# Fitting a minibinder to a strand edge on a sortilin-domain protein

The exposed edge of a β-sheet poses a double chemical problem. Its backbone offers hydrogen bonds only to a partner in close register, while the side chains on either face mix aromatic, aliphatic and charged groups that the same partner must accommodate. Here the edge belonged to a sortilin N-terminal domain-containing protein from Bacillaceae, and the partner was a 63-residue minibinder. All structures and binding outcomes here were predicted by computer, not measured.

Target sequence: MLSNGKVYYTTNQGESWEQAIVPKPFYVVQISDDGDLIGLTEEKKILQKTNDEWNEITMPKRNDEPLDIKVINNRLFITTQSGIWVRDLQEGNWRKINVDEEVVKFVKKGEKLFGTTHRGEAIYSINTKDERKSEKVFDARDFIVWDVDIMGDTLWIATIPDYSWEEMPIPQRR

Starting binder: LRERLEAPARRFAERQQESLERTMDAPSQDVTVFAIPLDEDDEPEGIYAFDDTVELDPSKRRR

Modelled complex:
Amino acid sequence: MLSNGKVYYTTNQGESWEQAIVPKPFYVVQISDDGDLIGLTEEKKILQKTNDEWNEITMPKRNDEPLDIKVINNRLFITTQSGIWVRDLQEGNWRKINVDEEVVKFVKKGEKLFGTTHRGEAIYSINTKDERKSEKVFDARDFIVWDVDIMGDTLWIATIPDYSWEEMPIPQRR
Amino acid sequence: LRERLEAPARRFAERQQESLERTMDAPSQDVTVFAIPLDEDDEPEGIYAFDDTVELDPSKRRR
């Protein structure tokens, strides 16, 4: 969700609303459990608002750019050209989540986190409780992932044909 | 399980087909929907396809 200068948010279920003046337009906005705003800017910076101050979150590697961000249980998950990284919002130490392919977009519902890869070739589950248990859960093969949604306890995947394929898997009776 | 997924799959496919038609000049591609049910530990319980036949895990077919 892009933010254009002002964000209105509540931390008390609508009893009061606060305005945050964002220092730059945000490409992605997240809100932590503690009510902190975290944004990904068009300039590929991650900013966090704490105590009415905006501070830049330093990237885990030099020259990396964040492609997407999500906040779950006060931990910041980012995907970059070098991989997926997670840190606690309060402490700042990055830990790498090992996936074999470049993930470019996250899909989140509650504590469930999934990543889609470059060109829609695969989907990974990112275990938010044990980063070492992340794994590929969908191989698109002759399809391209068009969209992904989590509805109920089911991951729903829309695909379109990848016209570069020469054969579909056949031949089982339907 | 598959039977419970058929109506949600149809609704999802219709949504996605409409989105694709808005993005393109003409509806020239069919959307194939896959569903991966997750267990209590968020682990996949199988993969189901709802358009043309794709490699299905026979152990996950229920109807």
């Amino acid at each position: 969700m892009l933010s254009n200068g002002k964000v209105y948010y509540t931390t008390n279920q609508g009893e009061s609303w606060e305005q945050a003046i964002v220092p730059k337009p945000f490409y992605v906005v997240q809100i932590s459990d503690d009510g902190d705003l975290i944004g990904l800017t068009e300039e590929k910076k991650i900013l966090q608002k704490t105590n009415d101050e905006w501070n830049e979150i330093t990237m885990p590697k030099r020259n990396d750019e964040p492609l997407d961000i999500k906040v779950i249980n006060n931990r910041l998950f980012i995907t970059t050209q070098s991989g997926i990284w997670v840190r606690d919002l309060q402490e700042g130490n990055w830990r790498k989540i090992n996936v074999d392919e470049e993930v470019v977009k996250f899909v989140k519902k509650g504590e469930k986190l999934f990543g889609t890869t470059h060109r829609g070739e695969a989907i990974y589950s990112i275990n938010t409780k044990d980063e070492r248990k992340s794994e590929k859960v969908f191989d698109a093969r002759d399809f391209i992932v068009w969209d992904v949604d989590i509805m109920g306890d089911t991951l729903w995947i829309a695909t379109i044909p990848d016209y570069s394929w020469e054969e579909m898997p056949i031949p089982q009776r339907r | 399980l598959r039977e419970r997924l058929e109506a949600p799959a149809r609704r999802f496919a219709e949504r996605q087909q409409e989105s694709l038609e808005r993005t393109m000049d003409a509806p020239s591609q069919d959307v194939t929907v896959f569903a991966i049910p997750l267990d209590e530990d968020d682990e996949p319980e199988g993969i189901y396809a709802f358009d043309d036949t794709v490699e299905l895990d026979p152990s996950k077919r229920r109807r």

In the starting model, the binder's Thr32, Phe34 and Ile36 formed backbone hydrogen bonds with the target's Thr159, Ile157 and Leu155. A binder helix lay across the target's Trp156 and Trp146, and a loop reached toward its Lys112. Every residue numbered above 100 belongs to the target, and the rest belong to the binder. Each variant was built on, and compared with, the best design so far, called the reference.

## 1. L5Y

Versus the reference, the L5Y variant was predicted to be the weaker binder. Leu5, near the start of the binder's helix, rested against the target's Trp156, and tyrosine did the same without finding another partner. The larger, more polar ring may have brought nothing to offset the loss of leucine's fit, though the contacts did not establish a cause. The starting design remained the reference.

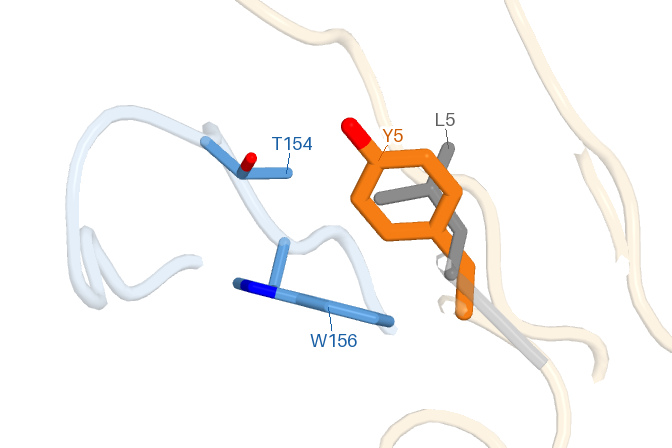
L5Y beside target Thr154 and Trp156, with the old side chain in gray, the new one in orange and target residues in blue. Only one of the repeated predictions is pictured each time, with dashes for its possible hydrogen bonds; the text follows the consensus of the predictions, so the two can differ.

## 2. A9M

After A9M, the modelled interface was less stable. Ala9 sat a helical turn beyond Leu5 and also touched the target's Trp156, as did the methionine that replaced it. Alanine lets a helix approach an aromatic ring closely, so a long, flexible side chain may have crowded a spot that a methyl group already filled. Ala9 was kept.

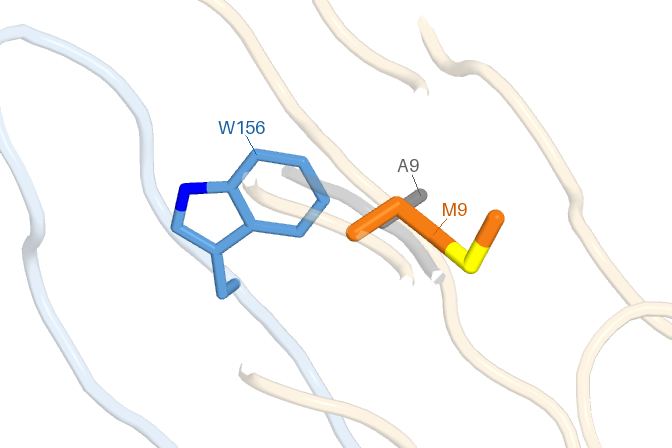
A9M next to target Trp156.

## 3. T23V, M24F, T32V and F34Y

The variant combining T23V, M24F, T32V and F34Y showed better predicted binding. In the helix, Val23 kept threonine's contact with the target's Trp146 and added Pro169. In the adjoining loop, Met24 had lacked a steady partner, whereas Phe24 lay against Glu167 and Met168.

On the binder's strand, Val32 preserved the backbone pairing with Thr159 but gave up a further hydrogen bond to it, along with contact with Phe143. Tyr34 kept its backbone bond to Ile157 and its packing against Phe138 and Thr159, while its packing against Phe143 and Ile157 lapsed. Elsewhere, Phe12 and Arg15 both reached the target's Asp147, and Val31 drew back from Ala158.

Added hydrophobic coverage near the helix end was a plausible source of the gain, but no edit could be credited alone. All four were carried into the new reference.

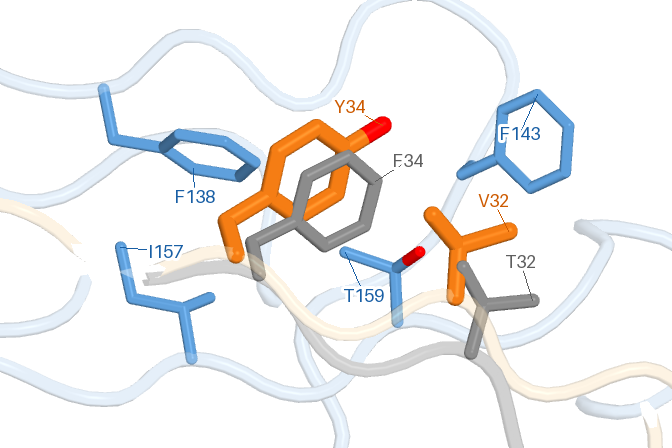
F34Y and T32V with target Phe138, Phe143, Ile157 and Thr159.

## 4. I36F

With I36F, predicted binding worsened. Ile36 on the binder's strand had nestled against the target's Leu155 and Ile157. Phenylalanine held on to Leu155, backbone bond included, but exchanged Ile157 for Val137. The binder's Pro44 lost its own contact with Val137, and Phe24 lost Met168. A compact, β-branched side chain probably suited this strand position better than a ring that reached into a neighbour's space. Ile36 stayed.

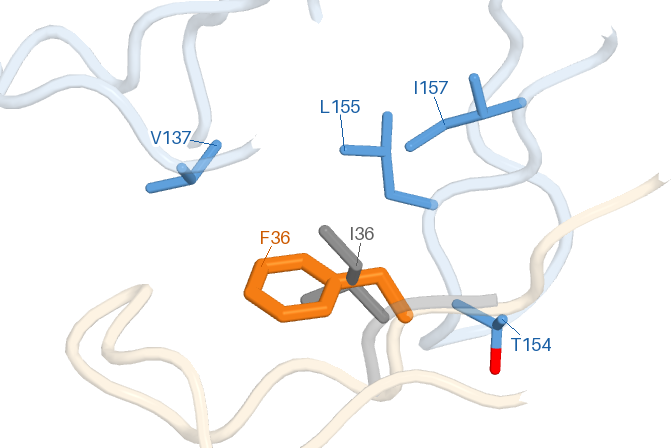
I36F among target Val137, Thr154, Leu155 and Ile157.

## 5. V31K

For V31K, computed affinity fell far below that of the reference. Val31, on the binder's strand, only grazed the target's Ala158, Thr159 and Ile160. Lysine made similarly faint contact, yet the binder adopted a different pose. Valine may have served to shape the strand or support it against the helix, roles that a long, charged side chain fills poorly. Sparse contact with the target did not make this position free to change, and the edit was dropped.

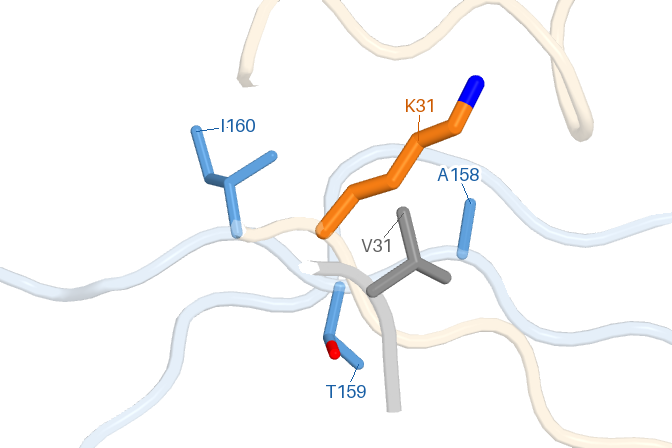
V31K near target Ala158, Thr159 and Ile160.

## 6. F12K

As a result of F12K, much of the predicted affinity was lost. From the middle of the helix, Phe12 had spread over the target's Asp147, Asp149, Met151, Trp156, Ile157 and Ala158. With lysine there, the binder could not be placed reliably at all. The nearby aspartates might seem to invite a positive charge, but the result suggested that this patch depended on a broad, nonpolar ring. Phe12 was retained.

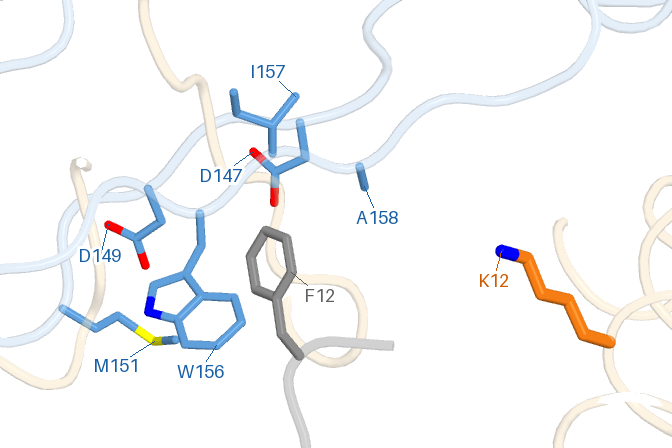
F12K, with the variant laid onto the earlier design's pose, beside target Asp147, Asp149, Met151, Trp156, Ile157 and Ala158.

## 7. L5Y

Against the current reference, the L5Y variant was predicted to be the stronger binder. This time Tyr5 touched the target's Thr154 as well as Trp156. Farther away, the binder's Tyr34 regained its packing against Ile157 and Asp42 formed a salt bridge with Lys109, while Leu38 left Lys112.

The same edit had been unfavorable in variant 1. The four edits adopted since then may have seated the binder so that the longer ring could reach Thr154, an example of how a substitution's value depends on its background. Tyr5 joined the reference.

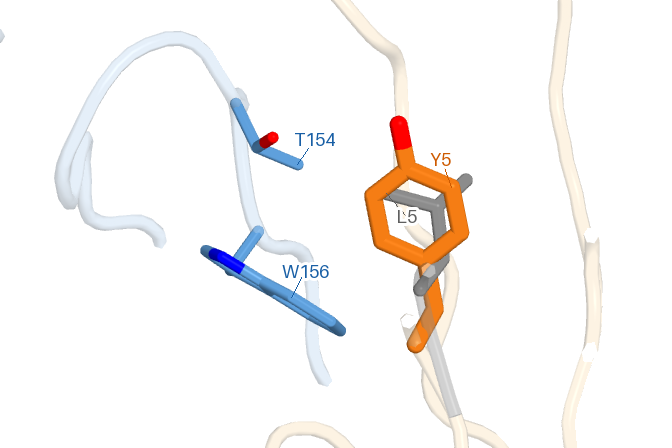
L5Y with target Thr154 and Trp156.

## 8. R22D

The interface after R22D was predicted to be less stable. Neither arginine nor aspartate at this helix position made steady contact with the target, so direct contacts did not explain the result. Indirectly, Tyr5 lost Thr154, and Asp42 switched its salt bridge from Lys109 to Lys112. Aspartate is a poor helix former, and the charge reversal may also have disturbed the binder's own structure. Arg22 was kept.

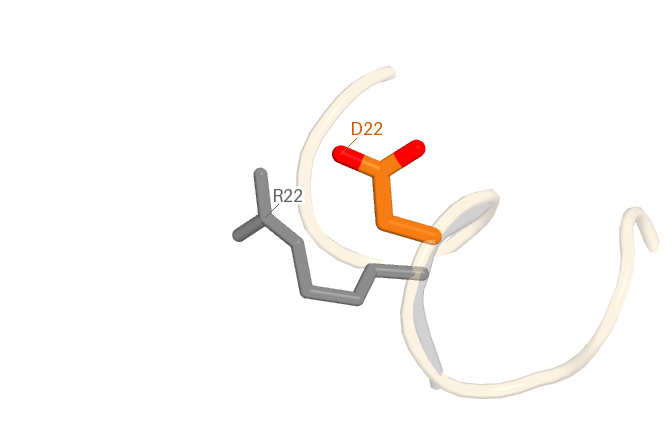
R22D, with the old binder laid onto the new pose and no target residue close enough to be drawn.

## 9. R15N

The R15N variant showed poorer binding in the model. Arg15 had extended from the helix to form salt bridges with the target's Asp147 and Asp149. Asparagine, shorter and neutral, found no lasting partner. The binder's Phe12 also lost Asp147, and Ser19 lost its hydrogen bond to Trp146. The acidic pair appeared to reward a side chain with both reach and positive charge, and the reference stood.

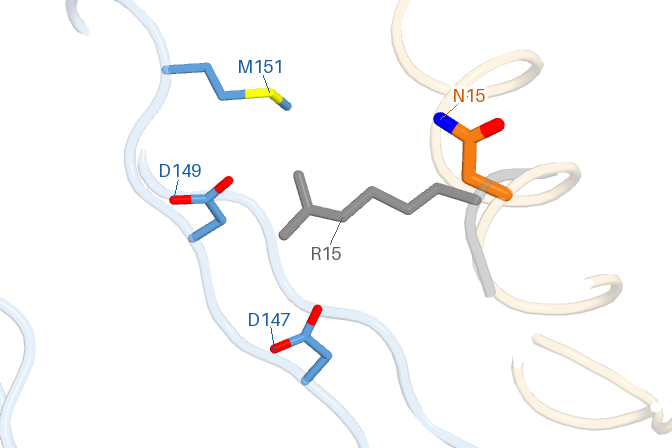
R15N near target Asp147, Asp149 and Met151.

## 10. Y34W

The predicted consequence of Y34W was that binding worsened. Tryptophan kept all of tyrosine's contacts at this strand position, and added packing against the target's Phe143 and a hydrogen bond to Thr159. Along the helix, however, Phe12 and Arg15 lost their interactions with Asp147, and the hydrogen bond to Trp146 passed from Ser19 to Gln16. Accommodating the larger ring may have shifted the helix enough to outweigh the local gains. Tyr34 remained.

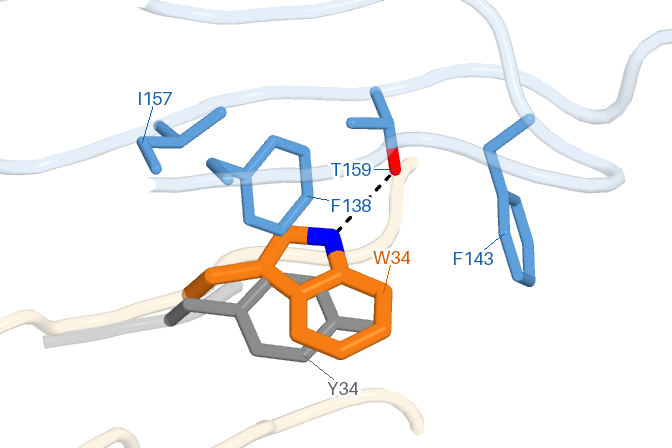
Y34W with target Phe138, Phe143, Ile157 and Thr159.

## 11. D42E

With D42E, expected affinity diminished sharply. Asp42, in the loop after the binder's strand, had touched the target's Lys109 and Lys112 and formed a salt bridge with the former. Glutamate carried the same charge but held neither. Its neighbours let go too: Glu43 lost a salt bridge to Lys112, and Pro44 lost Phe114 and Val137, although Leu38 gained contacts. The extra methylene seemed to have rearranged the loop, and the edit was discarded.

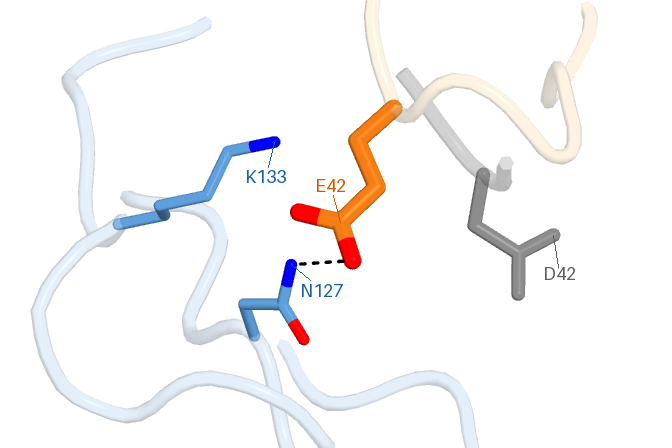
D42E, with the old binder laid onto the new pose, near target Asn127 and Lys133.

## 12. Y5F, L20F, V32M and I36L

As a result of Y5F, L20F, V32M and I36L together, a great deal of predicted affinity was lost. In the helix, Phe5 kept the target's Trp156 but not Thr154, and Phe20 touched Trp146 and Ile160 just as leucine had. On the strand, Met32 gained Phe143, while Leu36 traded Ile157 for Val137, as Phe36 had done earlier.

Both strand edits removed β-branching, which may have weakened the strand even though its backbone pairing persisted. The loss could not be assigned to any single edit, and none was carried forward.

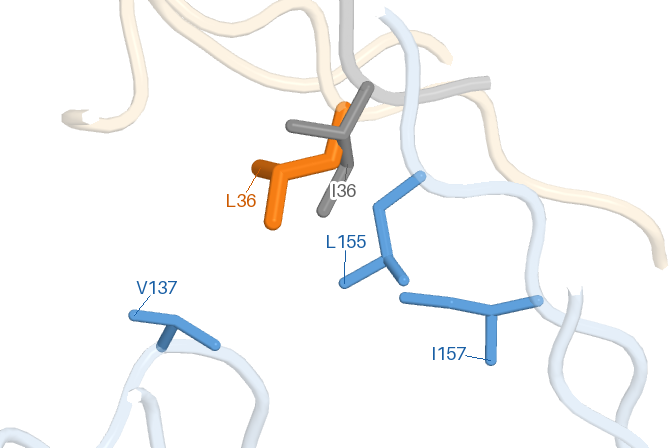
I36L beside target Val137, Leu155 and Ile157.

## 13. V32N

Versus the reference, the V32N variant was predicted to be a far weaker binder. Asparagine maintained the backbone pairing with the target's Thr159 but lost an additional hydrogen bond to that residue. In the distant loop, Asp42 parted from Lys109 and Lys112 as Leu38 moved onto Lys112 and Thr154. The local change seemed small for such an outcome. One possible reason was that asparagine favors strand geometry much less than valine or the original threonine. Val32 stayed.

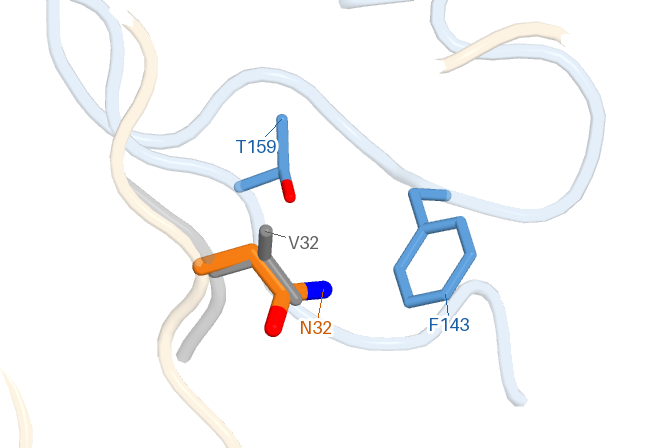
V32N next to target Phe143 and Thr159.

## 14. Y5Q

After Y5Q, the computed interface was far less stable. Tyr5 had covered the target's Thr154 and Trp156, whereas the glutamine variant yielded no dependable bound arrangement. Glutamine can form hydrogen bonds, as tyrosine can, but offers much less nonpolar surface than either tyrosine or leucine. Hydrophobic cover for Trp156 was therefore probably the basic requirement here. Tyr5 was retained.

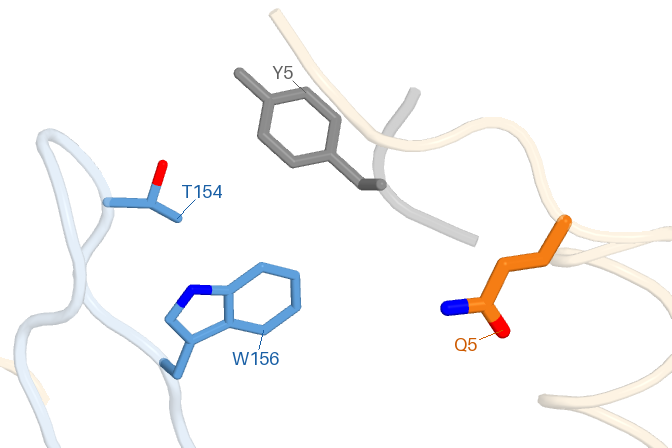
Y5Q, with the variant laid onto the earlier design's pose, beside target Thr154 and Trp156.

## 15. Q29V

The Q29V variant showed better predicted binding. At the start of the binder's strand, Gln29 had touched and hydrogen-bonded to the target's Tyr163. Valine instead settled against Ile160, which the binder's Leu20 relinquished, and Phe24 took up contact with Tyr163. A hydrogen bond was thus exchanged for a regrouped hydrophobic cluster, probably helped by valine's preference for strands. This variant became the reference.

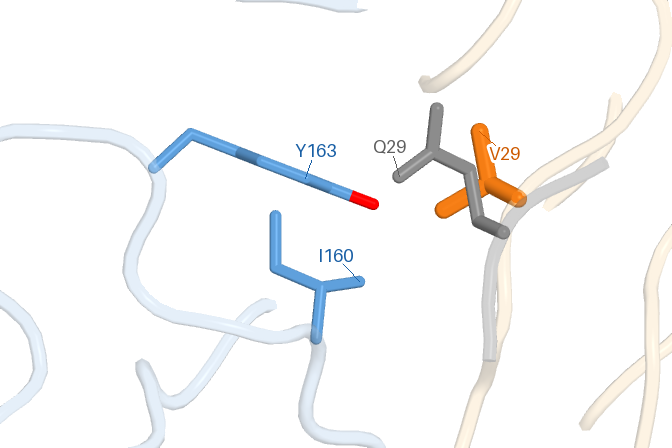
Q29V with target Ile160 and Tyr163.

## 16. D42G

With D42G, predicted binding held about level. In this reference, the loop's Asp42 touched only the target's Lys112 and no longer bridged to Lys109. Glycine merely brushed Lys112 and Phe114, while Leu38 picked up Leu155. The acidic side chain therefore appeared dispensable in this background, which suggested that glutamate's earlier penalty arose from its effect on the loop more than from a lost salt bridge. The reference kept Asp42.

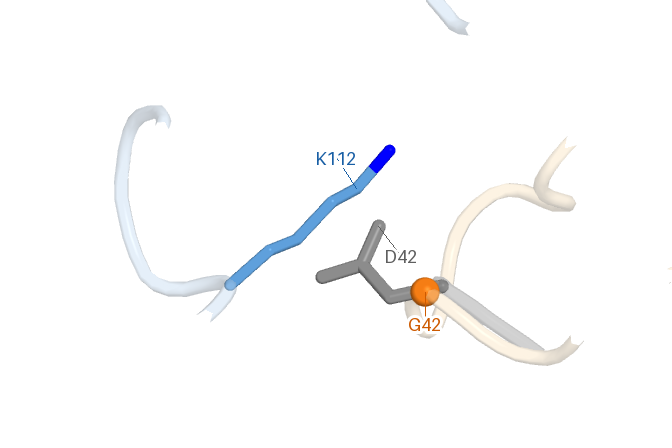
D42G near target Lys112.

## 17. Q16Y, V29A, V33I and L38V

For Q16Y, V29A, V33I and L38V combined, modelled affinity was greatly diminished. Tyr16 in the helix reproduced glutamine's contacts with the target's Trp146, Asp147 and Ala158. On the strand, Ala29 lost Ile160, and Ile33 added Ala158 to its contact with Trp156. In the loop, Val38 gained Lys112, Thr154 and Leu155.

Beyond it, however, Asp42, Pro44 and Ile47 lost their respective contacts with Lys112, Val137 and Phe138, and the binder's Asp39 came close to the like-charged Asp153. Loop displacement and the loss at position 29 were both plausible causes, but their effects could not be separated. None of these edits was kept.

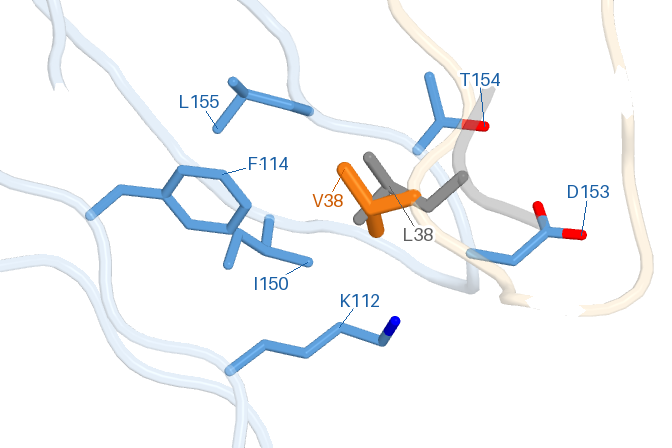
L38V among target Lys112, Phe114, Ile150, Asp153, Thr154 and Leu155.

## The resulting design and what the target favors

The best design was variant 15, which carried L5Y, T23V, M24F, Q29V, T32V and F34Y. It was predicted to bind far better than the starting design, and its interface was modelled with confidence.

Final binder: LRERYEAPARRFAERQQESLERVFDAPSVDVVVYAIPLDEDDEPEGIYAFDDTVELDPSKRRR

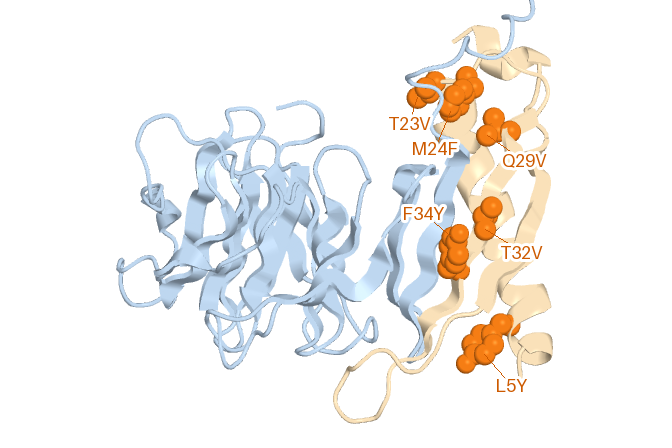
The whole final complex, with the target in pale blue, the binder in pale orange and side chains that differ from the start as orange spheres.

The predictions favored a binder whose positions 32, 34, 36 and 38 paired through the backbone with the target's Thr159, Ile157, Leu155 and Asp153. Along the strand, they favored compact, β-branched residues, namely Val29, Val31, Val32 and Ile36, with an aromatic ring smaller than tryptophan at position 34.

On the helix, they favored nonpolar cover around the target's Trp156, supplied by Phe12, a small Ala9 and, in the later background, Tyr5. Arg15 provided the long, positive side chain for Asp147 and Asp149. Leu20, Val23 and Phe24 gathered around Trp146, although their individual contributions were never isolated.

The predictions disfavored lysine or an amide in place of the residues at positions 5, 12, 31 and 32, extra bulk at 9, 34 and 36, and replacement of the arginines at 15 and 22 with short polar or acidic side chains. Loop position 42 tolerated glycine but not glutamate. Throughout, new contacts at an edited residue were no assurance of better predicted binding, particularly when the helix or loop lost its hold elsewhere.